Scientist: The target is a Disease resistance N-terminal domain-containing protein from Poaceae.

Target sequence: MARSMLGGAISKAASAAAAELSLVMGVQKDIWFIKDELKTMQAFLAAAEATKNRDMLLKVWAEQVRDLSYNIEDCLDEFMVHVRSQSLTKRLMKLKDRRRIAIQIRNLKARVEEVSSRNARYNLIKTILQD

Starting minibinder: SSEIENLNEILKALIKFLIALLFFFKFDADGDDDDDDDFDDFYSDFKDDDDFEDFDFDDYDSKADFALAVAEFYFRKGKRLLRSN

Folding the sequences together gives this model.
Amino acid sequence: MARSMLGGAISKAASAAAAELSLVMGVQKDIWFIKDELKTMQAFLAAAEATKNRDMLLKVWAEQVRDLSYNIEDCLDEFMVHVRSQSLTKRLMKLKDRRRIAIQIRNLKARVEEVSSRNARYNLIKTILQD
Amino acid sequence: SSEIENLNEILKALIKFLIALLFFFKFDADGDDDDDDDFDDFYSDFKDDDDFEDFDFDDYDSKADFALAVAEFYFRKGKRLLRSN
Repeated sequence: MARSMLGGAISKAASAAAAELSLVMGVQKDIWFIKDELKTMQAFLAAAEATKNRDMLLKVWAEQVRDLSYNIEDCLDEFMVHVRSQSLTKRLMKLKDRRRIAIQIRNLKARVEEVSSRNARYNLIKTILQD
Repeated sequence: SSEIENLNEILKALIKFLIALLFFFKFDADGDDDDDDDFDDFYSDFKDDDDFEDFDFDDYDSKADFALAVAEFYFRKGKRLLRSN
């Protein structure tokens, strides 16, 4: 019976390690997506600056980007504290903390995508193309 | 115009933070056995920024620790810029 419980514990640890690796791979994809969307927002800012209808659209869009940047700060503040703590003590992060942080990053990705899609659909691209 | 320039500086800092974080996860997953090509790629993404010149890899125990320190720096820079406005 002790051998069976030890085998079960080893199998559960291996499953937890596999789940943690999958979360890390998903977090990397989400971070890459967010980075690419922020670069696109920079390009839209530059293009909007050049248009003749820029004042009202840039004001509304800039407020949305600033609000999104605050949401990014709030989500990542806790992430940076946890990642720094794990780096200072040992290489292995606690699985629970990594999973929680990965979920927060995935939620942030969804928010970034919503803002980017709304701005692209609403009028900013049409304003740029009309020039 | 100064609002656009301020937003662009915030976005640049956050983008550099995310790039450094991507390298941190890569180096942390691969360990210390990575070849120098990946580390050269990391440096090339940051070498044009004067703020990056103060980082010295010899001050850090691993490539992952170095990338994390760079990520923390640009995260703090983004926070400072965001809060000052």

Colleague: Every structure and binding outcome here is a prediction from a modeled interface, not a measurement.

Scientist: What happens with the binder mutations Ile4→Leu, Ile15→Phe and Gly31→Gln?

Colleague: The variant is less likely to bind, by the model. In the starting design, our baseline, helix 1 sets Ile4 against target Leu45 and Glu49, and Ile15 against target Leu38, Lys39 and Gln42; Gly31 lies in a loop without lasting contact. The variant has no reliable placement, so the cause is unclear.

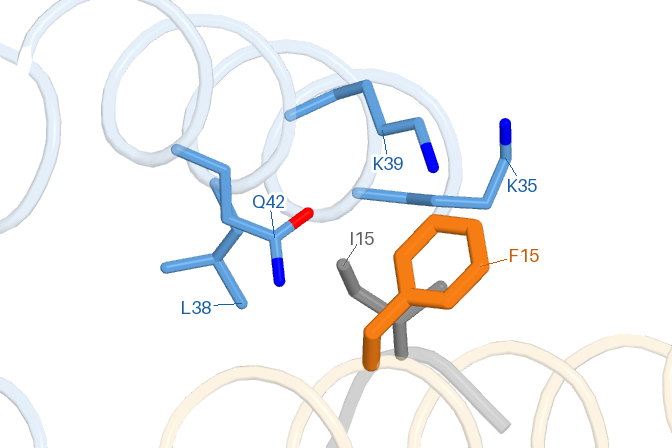
Ile15→Phe beside target Lys35, Leu38, Lys39 and Gln42, with the old side chain gray, the new one orange and target residues blue. In every panel, a dashed line is a polar contact in that particular model; only those that persist from model to model count as bonds in the text.

Scientist: What about Asp65→Tyr and Leu68→Phe, in helix 3?

Colleague: Predicted binding is about the same, so the baseline stays. Tyr65 reaches target Leu88 where the aspartate had no steady partner, and Phe68 adds target Met80 to the leucine's contact with Val83. The extra hydrophobic contact brings no evident benefit.

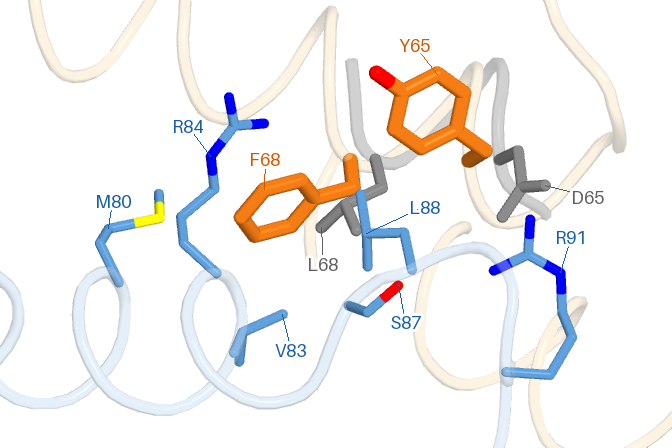
Leu68→Phe and Asp65→Tyr near target Met80, Val83 and Leu88.

Scientist: And Leu14→Val, Leu21→Phe and Lys26→Ile, along helix 1?

Colleague: This variant outperforms in silico and becomes the baseline. Val14 settles against target Leu38, which the leucine only grazed. Phe21 keeps target Phe79 and trades Ile31 for Ile101 and Ile105, while Ile26 meets target Met5 where the lysine brushed Gln28. Better hydrophobic fit is plausible, but the binder also shifts, and no single mutation can take the credit.

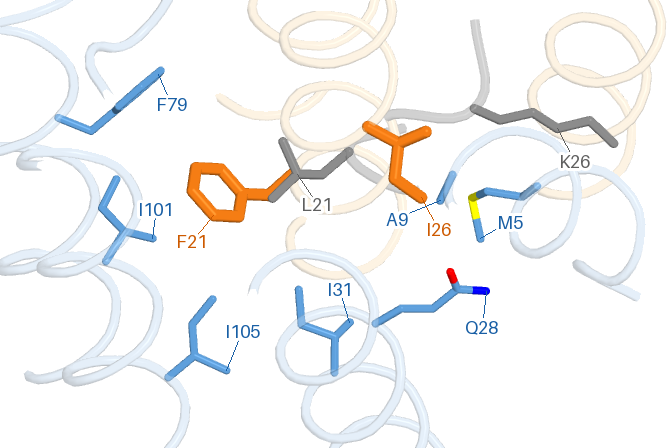
Leu21→Phe and Lys26→Ile with target Met5, Phe79, Ile101 and Ile105.

Scientist: How do Phe75→Tyr and Gly78→Ser fare in helix 3?

Colleague: Predicted binding is much stronger, and both join the baseline. Phe75 lay against target Ile72, Glu73 and Leu76; the tyrosine contacts target Leu76, Asp77 and Met80 and hydrogen-bonds to Asp77. Ser78 bonds to target Glu73, where glycine had no steady contact. Hydroxyls seem to suit this acidic stretch, though the binder moves again and its Glu3 gains a salt bridge with target Arg66.

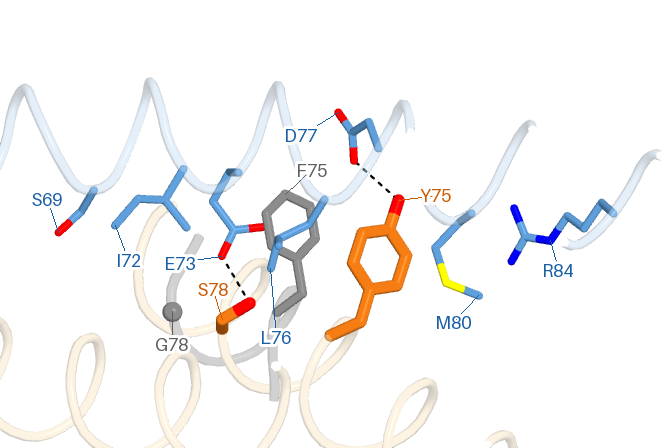
Phe75→Tyr and Gly78→Ser beside target Glu73, Leu76, Asp77 and Met80.

Scientist: What comes of Leu7→Phe with Lys79→Asn?

Colleague: The calculation strongly disfavors them. In helix 1, Phe7 keeps the leucine's contacts with target Ala62 and Val65 but loses Arg66, as does binder Glu3. In helix 3, Asn79 only skims target Glu73, giving up the lysine's salt bridge to Asp77. Either the added bulk or the lost charge could be responsible.

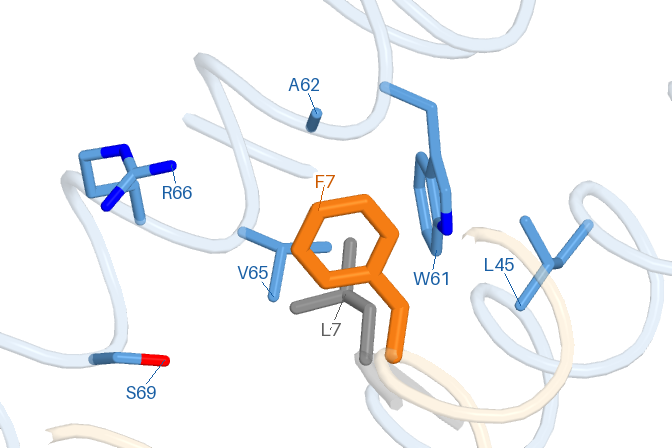
Leu7→Phe near target Ala62, Val65 and Arg66.

Scientist: At the binder's two ends, what about Ser1→Leu and Asn85→Trp?

Colleague: That pair underperforms in silico. Leu1, like the serine, hardly reaches target Glu49, while Trp85 rests on target Arg66, which the asparagine only brushed. Elsewhere, binder Asn8 loses its backbone hydrogen bond to target Gln42 and binder Leu22 leaves target Trp32, perhaps offsetting the added contact.

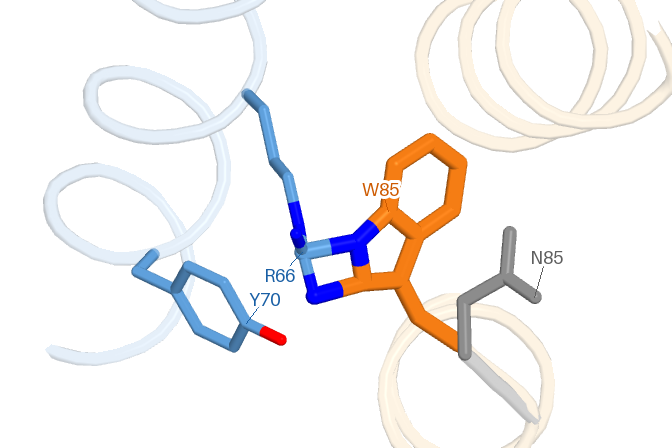
Asn85→Trp beside target Arg66 and Tyr70.

Scientist: Suppose we take Phe21→Met and Tyr75→Trp?

Colleague: The variant is far less likely to bind, by the model. Baseline Phe21 sits among target Phe79, Val83 and Ile101, and Tyr75 hydrogen-bonds to target Asp77. Methionine lacks the ring and tryptophan the hydroxyl, but with no dependable pose, neither can be singled out.

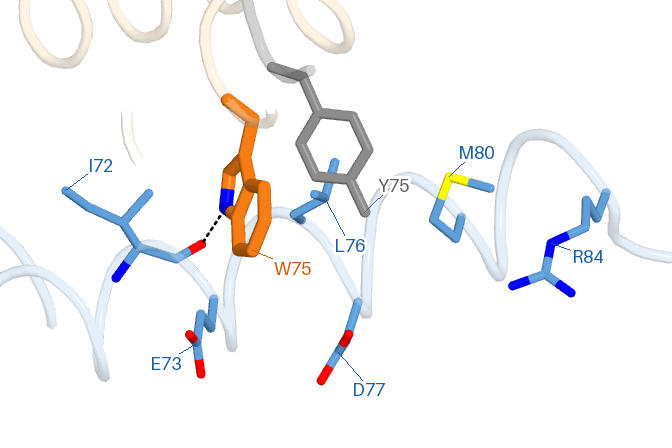
Tyr75→Trp with target Leu76, Asp77 and Met80.

Scientist: What do Asp45→Glu and Leu82→Arg do?

Colleague: They are favored by the calculation and carried forward. In helix 2, the longer Glu45 lies against target Trp32, which the aspartate scarcely reached. In helix 3, Leu82 touched target Ser69, Tyr70 and Glu73; arginine stays there, adding a hydrogen bond to the Ser69 backbone and a salt bridge with Glu73. That charge pairing may help, though its share isn't isolated.

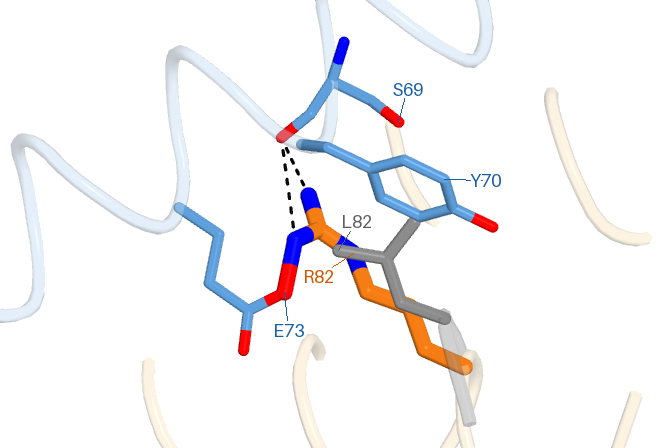
Leu82→Arg beside target Ser69, Tyr70 and Glu73.

Scientist: How about Asn6→Leu, Asn8→Ser and Phe25→Leu in helix 1?

Colleague: The variant performs about level in silico and isn't kept. Leu6 loses a faint contact with target Arg66, and Ser8 still hydrogen-bonds to target Gln42. Phe25 nestled among target Leu23, Val24, Val27, Arg98 and Ile101; leucine meets target Met93 instead but keeps the backbone bond to Arg98. The ring appears replaceable in this combination.

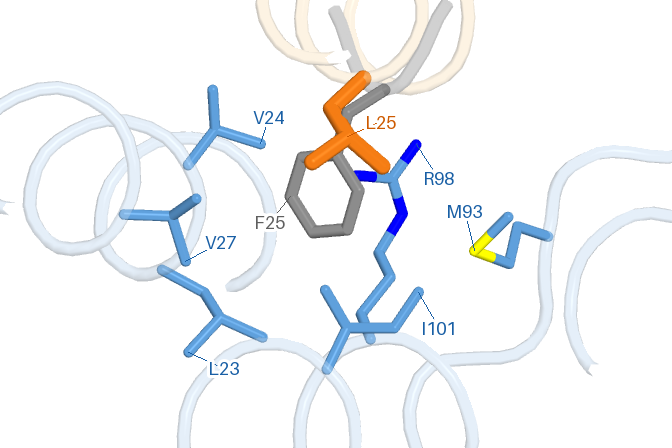
Phe25→Leu among target Val24, Val27, Met93, Arg98 and Ile101.

Scientist: And Phe21→Asn, Glu72→Asp and Arg82→Val?

Colleague: Predicted binding is much weaker, and no trustworthy pose emerges. Asparagine puts a polar group where Phe21 met hydrophobic target residues. Aspartate shortens the helix 3 side chain that paired with target Arg84, and valine cannot form Arg82's salt bridge to target Glu73. Any of these might contribute.

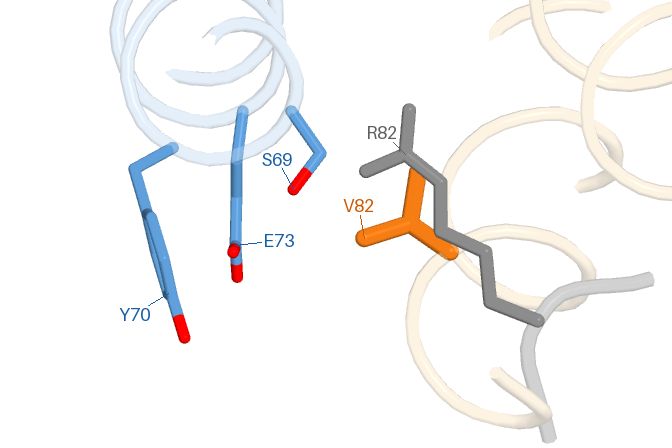
Arg82→Val near target Ser69, Tyr70 and Glu73.

Scientist: What about Asn8→Trp with Arg82→His?

Colleague: The model finds it about as likely to bind, so the baseline holds. Trp8 keeps the backbone bond to target Gln42 and adds one to that residue's backbone. His82 still touches target Ser69, Tyr70 and Glu73, without arginine's polar bonds. Either those are dispensable or Trp8 compensates.

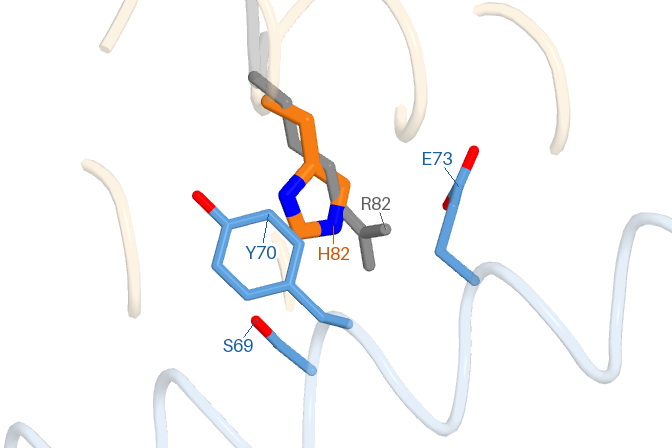
Arg82→His with target Ser69, Tyr70 and Glu73.

Scientist: How does Phe25→Trp with Arg82→Val turn out?

Colleague: The calculation has no clear preference, and neither is adopted. Trp25 retains target Val24, Val27, Arg98 and Ile101, but not Leu23 or the backbone bond. Val82 touches target Tyr70 and Glu73 without a salt bridge. Since valine is tolerated here, the earlier large drop more probably involved Phe21→Asn or Glu72→Asp.

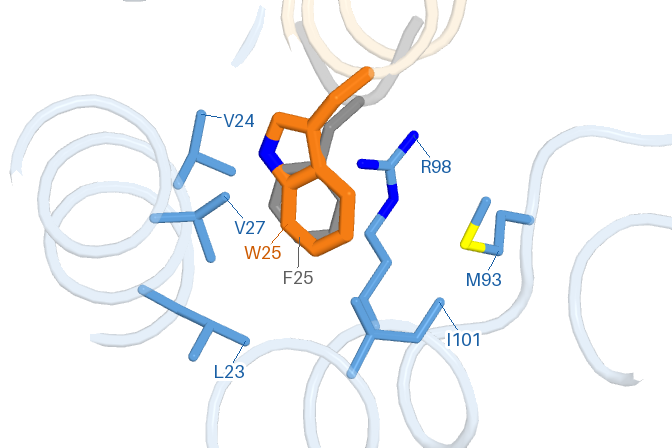
Phe25→Trp among target Val24, Val27, Arg98 and Ile101.

Scientist: What happens with Leu11→Ser, Phe24→Tyr and Glu45→Val?

Colleague: The variant underperforms by a wide margin in silico. In helix 1, Ser11 still meets target Gln42 but offers less hydrophobic surface. Phe24 rested on target Val83 and Met93, whereas tyrosine only grazes Phe79 and Val83. Val45 lets go of target Trp32, and binder Phe17 and Phe21 lose contacts too, suggesting a looser hydrophobic face.

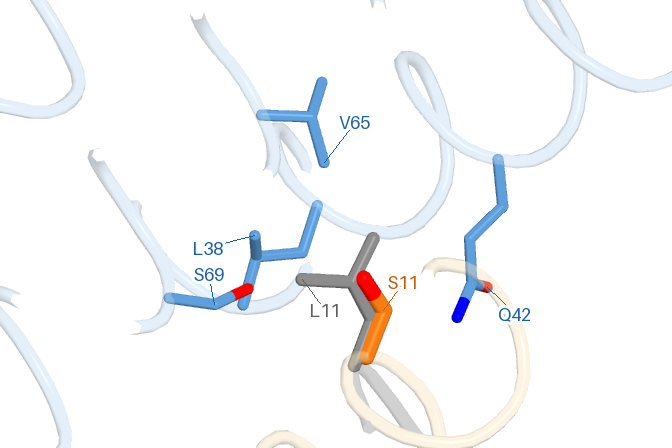
Leu11→Ser near target Leu38, Gln42, Val65 and Ser69.

Scientist: And Asn8→Phe with Glu72→Leu?

Colleague: Predicted binding is weaker. Phe8 preserves the asparagine's contact and backbone bond with target Gln42. Leu72 stays against target Met80 but forfeits the salt bridge to Arg84. That loss is the likelier cause, given that position 8 accepted tryptophan.

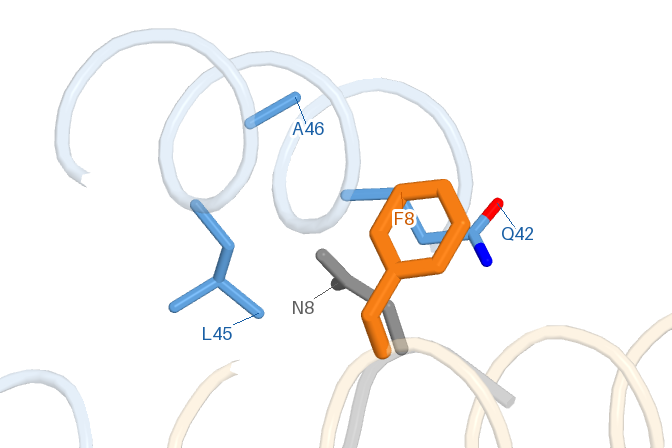
Asn8→Phe beside target Gln42, Leu45 and Ala46.

Scientist: What of Leu18→Phe and Lys79→Arg?

Colleague: The calculation disfavors this variant. In helix 1, Leu18 lightly touched target Ile31, Ile34, Leu38 and Leu76; phenylalanine presses against them and also reaches Ile72 and Leu108. Arg79 keeps the salt bridge to target Asp77 but loses Glu73. Binder Asn8, Leu22 and Phe25 each give up a contact, so the ring may fill its pocket at their expense.

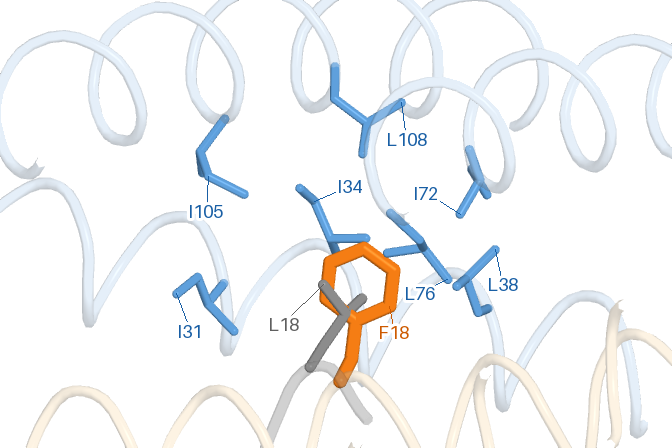
Leu18→Phe among target Ile31, Ile34, Leu38, Ile72, Leu76 and Leu108.

Scientist: What if Lys79→Arg comes with Asn8→Ala and Ile15→Gln?

Colleague: Predicted binding is essentially unchanged, as is the baseline. Ala8 loses the bond to target Gln42. Gln15 keeps isoleucine's contacts with target Leu38 and Lys39, adds Lys35 and hydrogen-bonds to the Leu38 backbone. Arg79 again pairs only with target Asp77, which hints that Phe18 was the previous variant's liability.

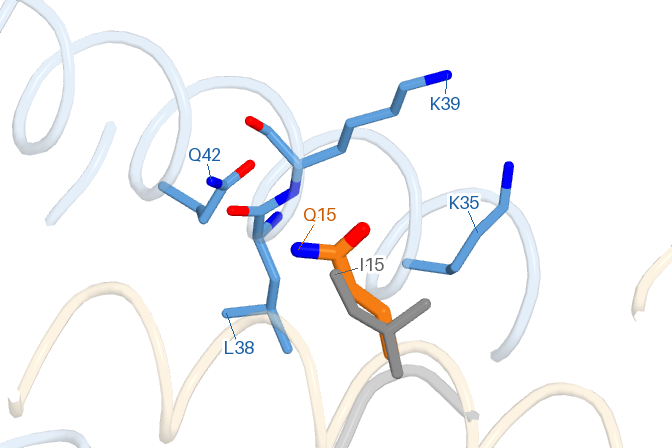
Ile15→Gln beside target Lys35, Leu38, Lys39 and Gln42.

Scientist: How do Phe25→Gln, Glu45→Asp and Arg76→His fare?

Colleague: By the model, binding becomes much less likely. Gln25 leaves the phenylalanine's largely hydrophobic pocket and merely brushes target Gln28, while Asp45 loses target Trp32. In helix 3, His76 hydrogen-bonds to target Arg84, replacing a close approach of like charges. The binder shifts, and the emptied pocket plausibly outweighs that relief.

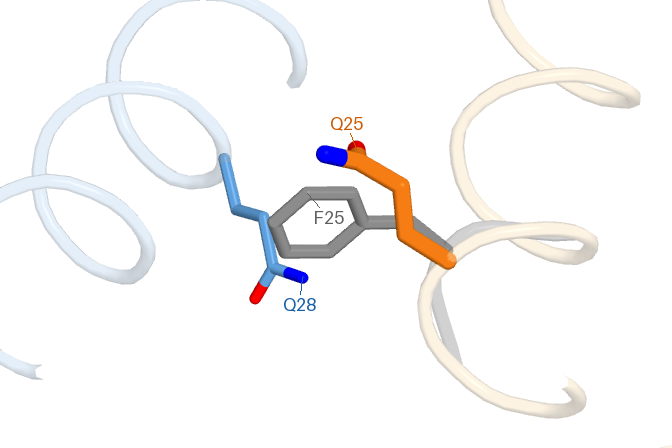
Phe25→Gln near target Gln28, with the old binder laid onto the new pose.

Scientist: And Phe25→Ile with Arg82→Lys?

Colleague: This pair underperforms in silico. Ile25 makes only glancing contact with target Val24, Val27 and Ile101, whereas Lys82 preserves arginine's bonds to target Ser69 and Glu73. Position 25 is the likelier cause: isoleucine branches close to the backbone and may fit less well than leucine or an aromatic ring.

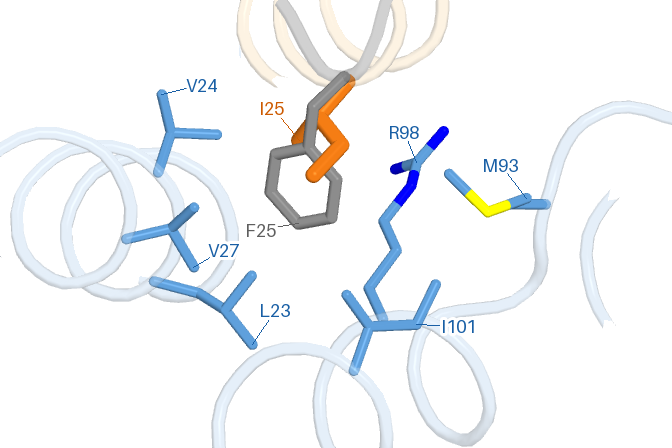
Phe25→Ile among target Val24, Val27, Arg98 and Ile101.

Scientist: Which design comes out best overall?

Colleague: The one carrying Leu14→Val, Leu21→Phe, Lys26→Ile, Asp45→Glu, Phe75→Tyr, Gly78→Ser and Leu82→Arg. Its predicted binding is much stronger than the starting design's, with a confidently modeled interface.

Final sequence: SSEIENLNEILKAVIKFLIAFLFFFIFDADGDDDDDDDFDDFYSEFKDDDDFEDFDFDDYDSKADFALAVAEFYYRKSKRLRRSN

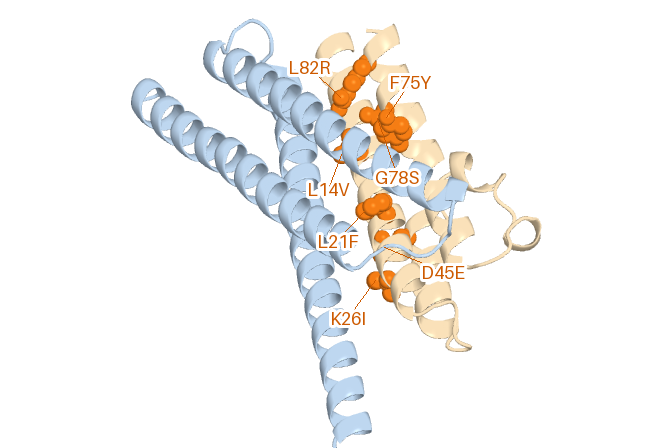
The final complex, with the target pale blue, the binder pale orange and side chains that differ from the start as orange spheres.

Scientist: So what does this target want from a binder?

Colleague: The predictions favor a hydrophobic face on helix 1 and polar partners on helix 3, though mutations always came in groups, so individual preferences are inferences.

On helix 1, Leu7, Leu11, Val14, Phe17 and Leu22 line the interface. Phe21 suits target Phe79, Val83 and Ile101, with Phe24 nearby on target Val83 and Met93. Position 25 appears to need a sizeable hydrophobic side chain by target Val24, Val27 and Ile101: phenylalanine, with tryptophan or leucine tolerated. From helix 2, Glu45 reaches target Trp32.

On helix 3, the calculation favors Tyr75 and a positive charge at 79 facing target Asp77, and Glu72 opposite target Arg84. Ser78 arrived with the large predicted gain, although its bond to target Glu73 doesn't persist in the final model. Arg82 pairs with that glutamate, but position 82, like position 8, accepts varied side chains.

The predictions argue against polar residues at 11, 21 or 25, isoleucine at 25, and removing the charge at 72 or 79. They also discourage bulk for its own sake, since variants with phenylalanine at 7, 15 or 18, or tryptophan at 75 or 85, all have weaker predicted binding.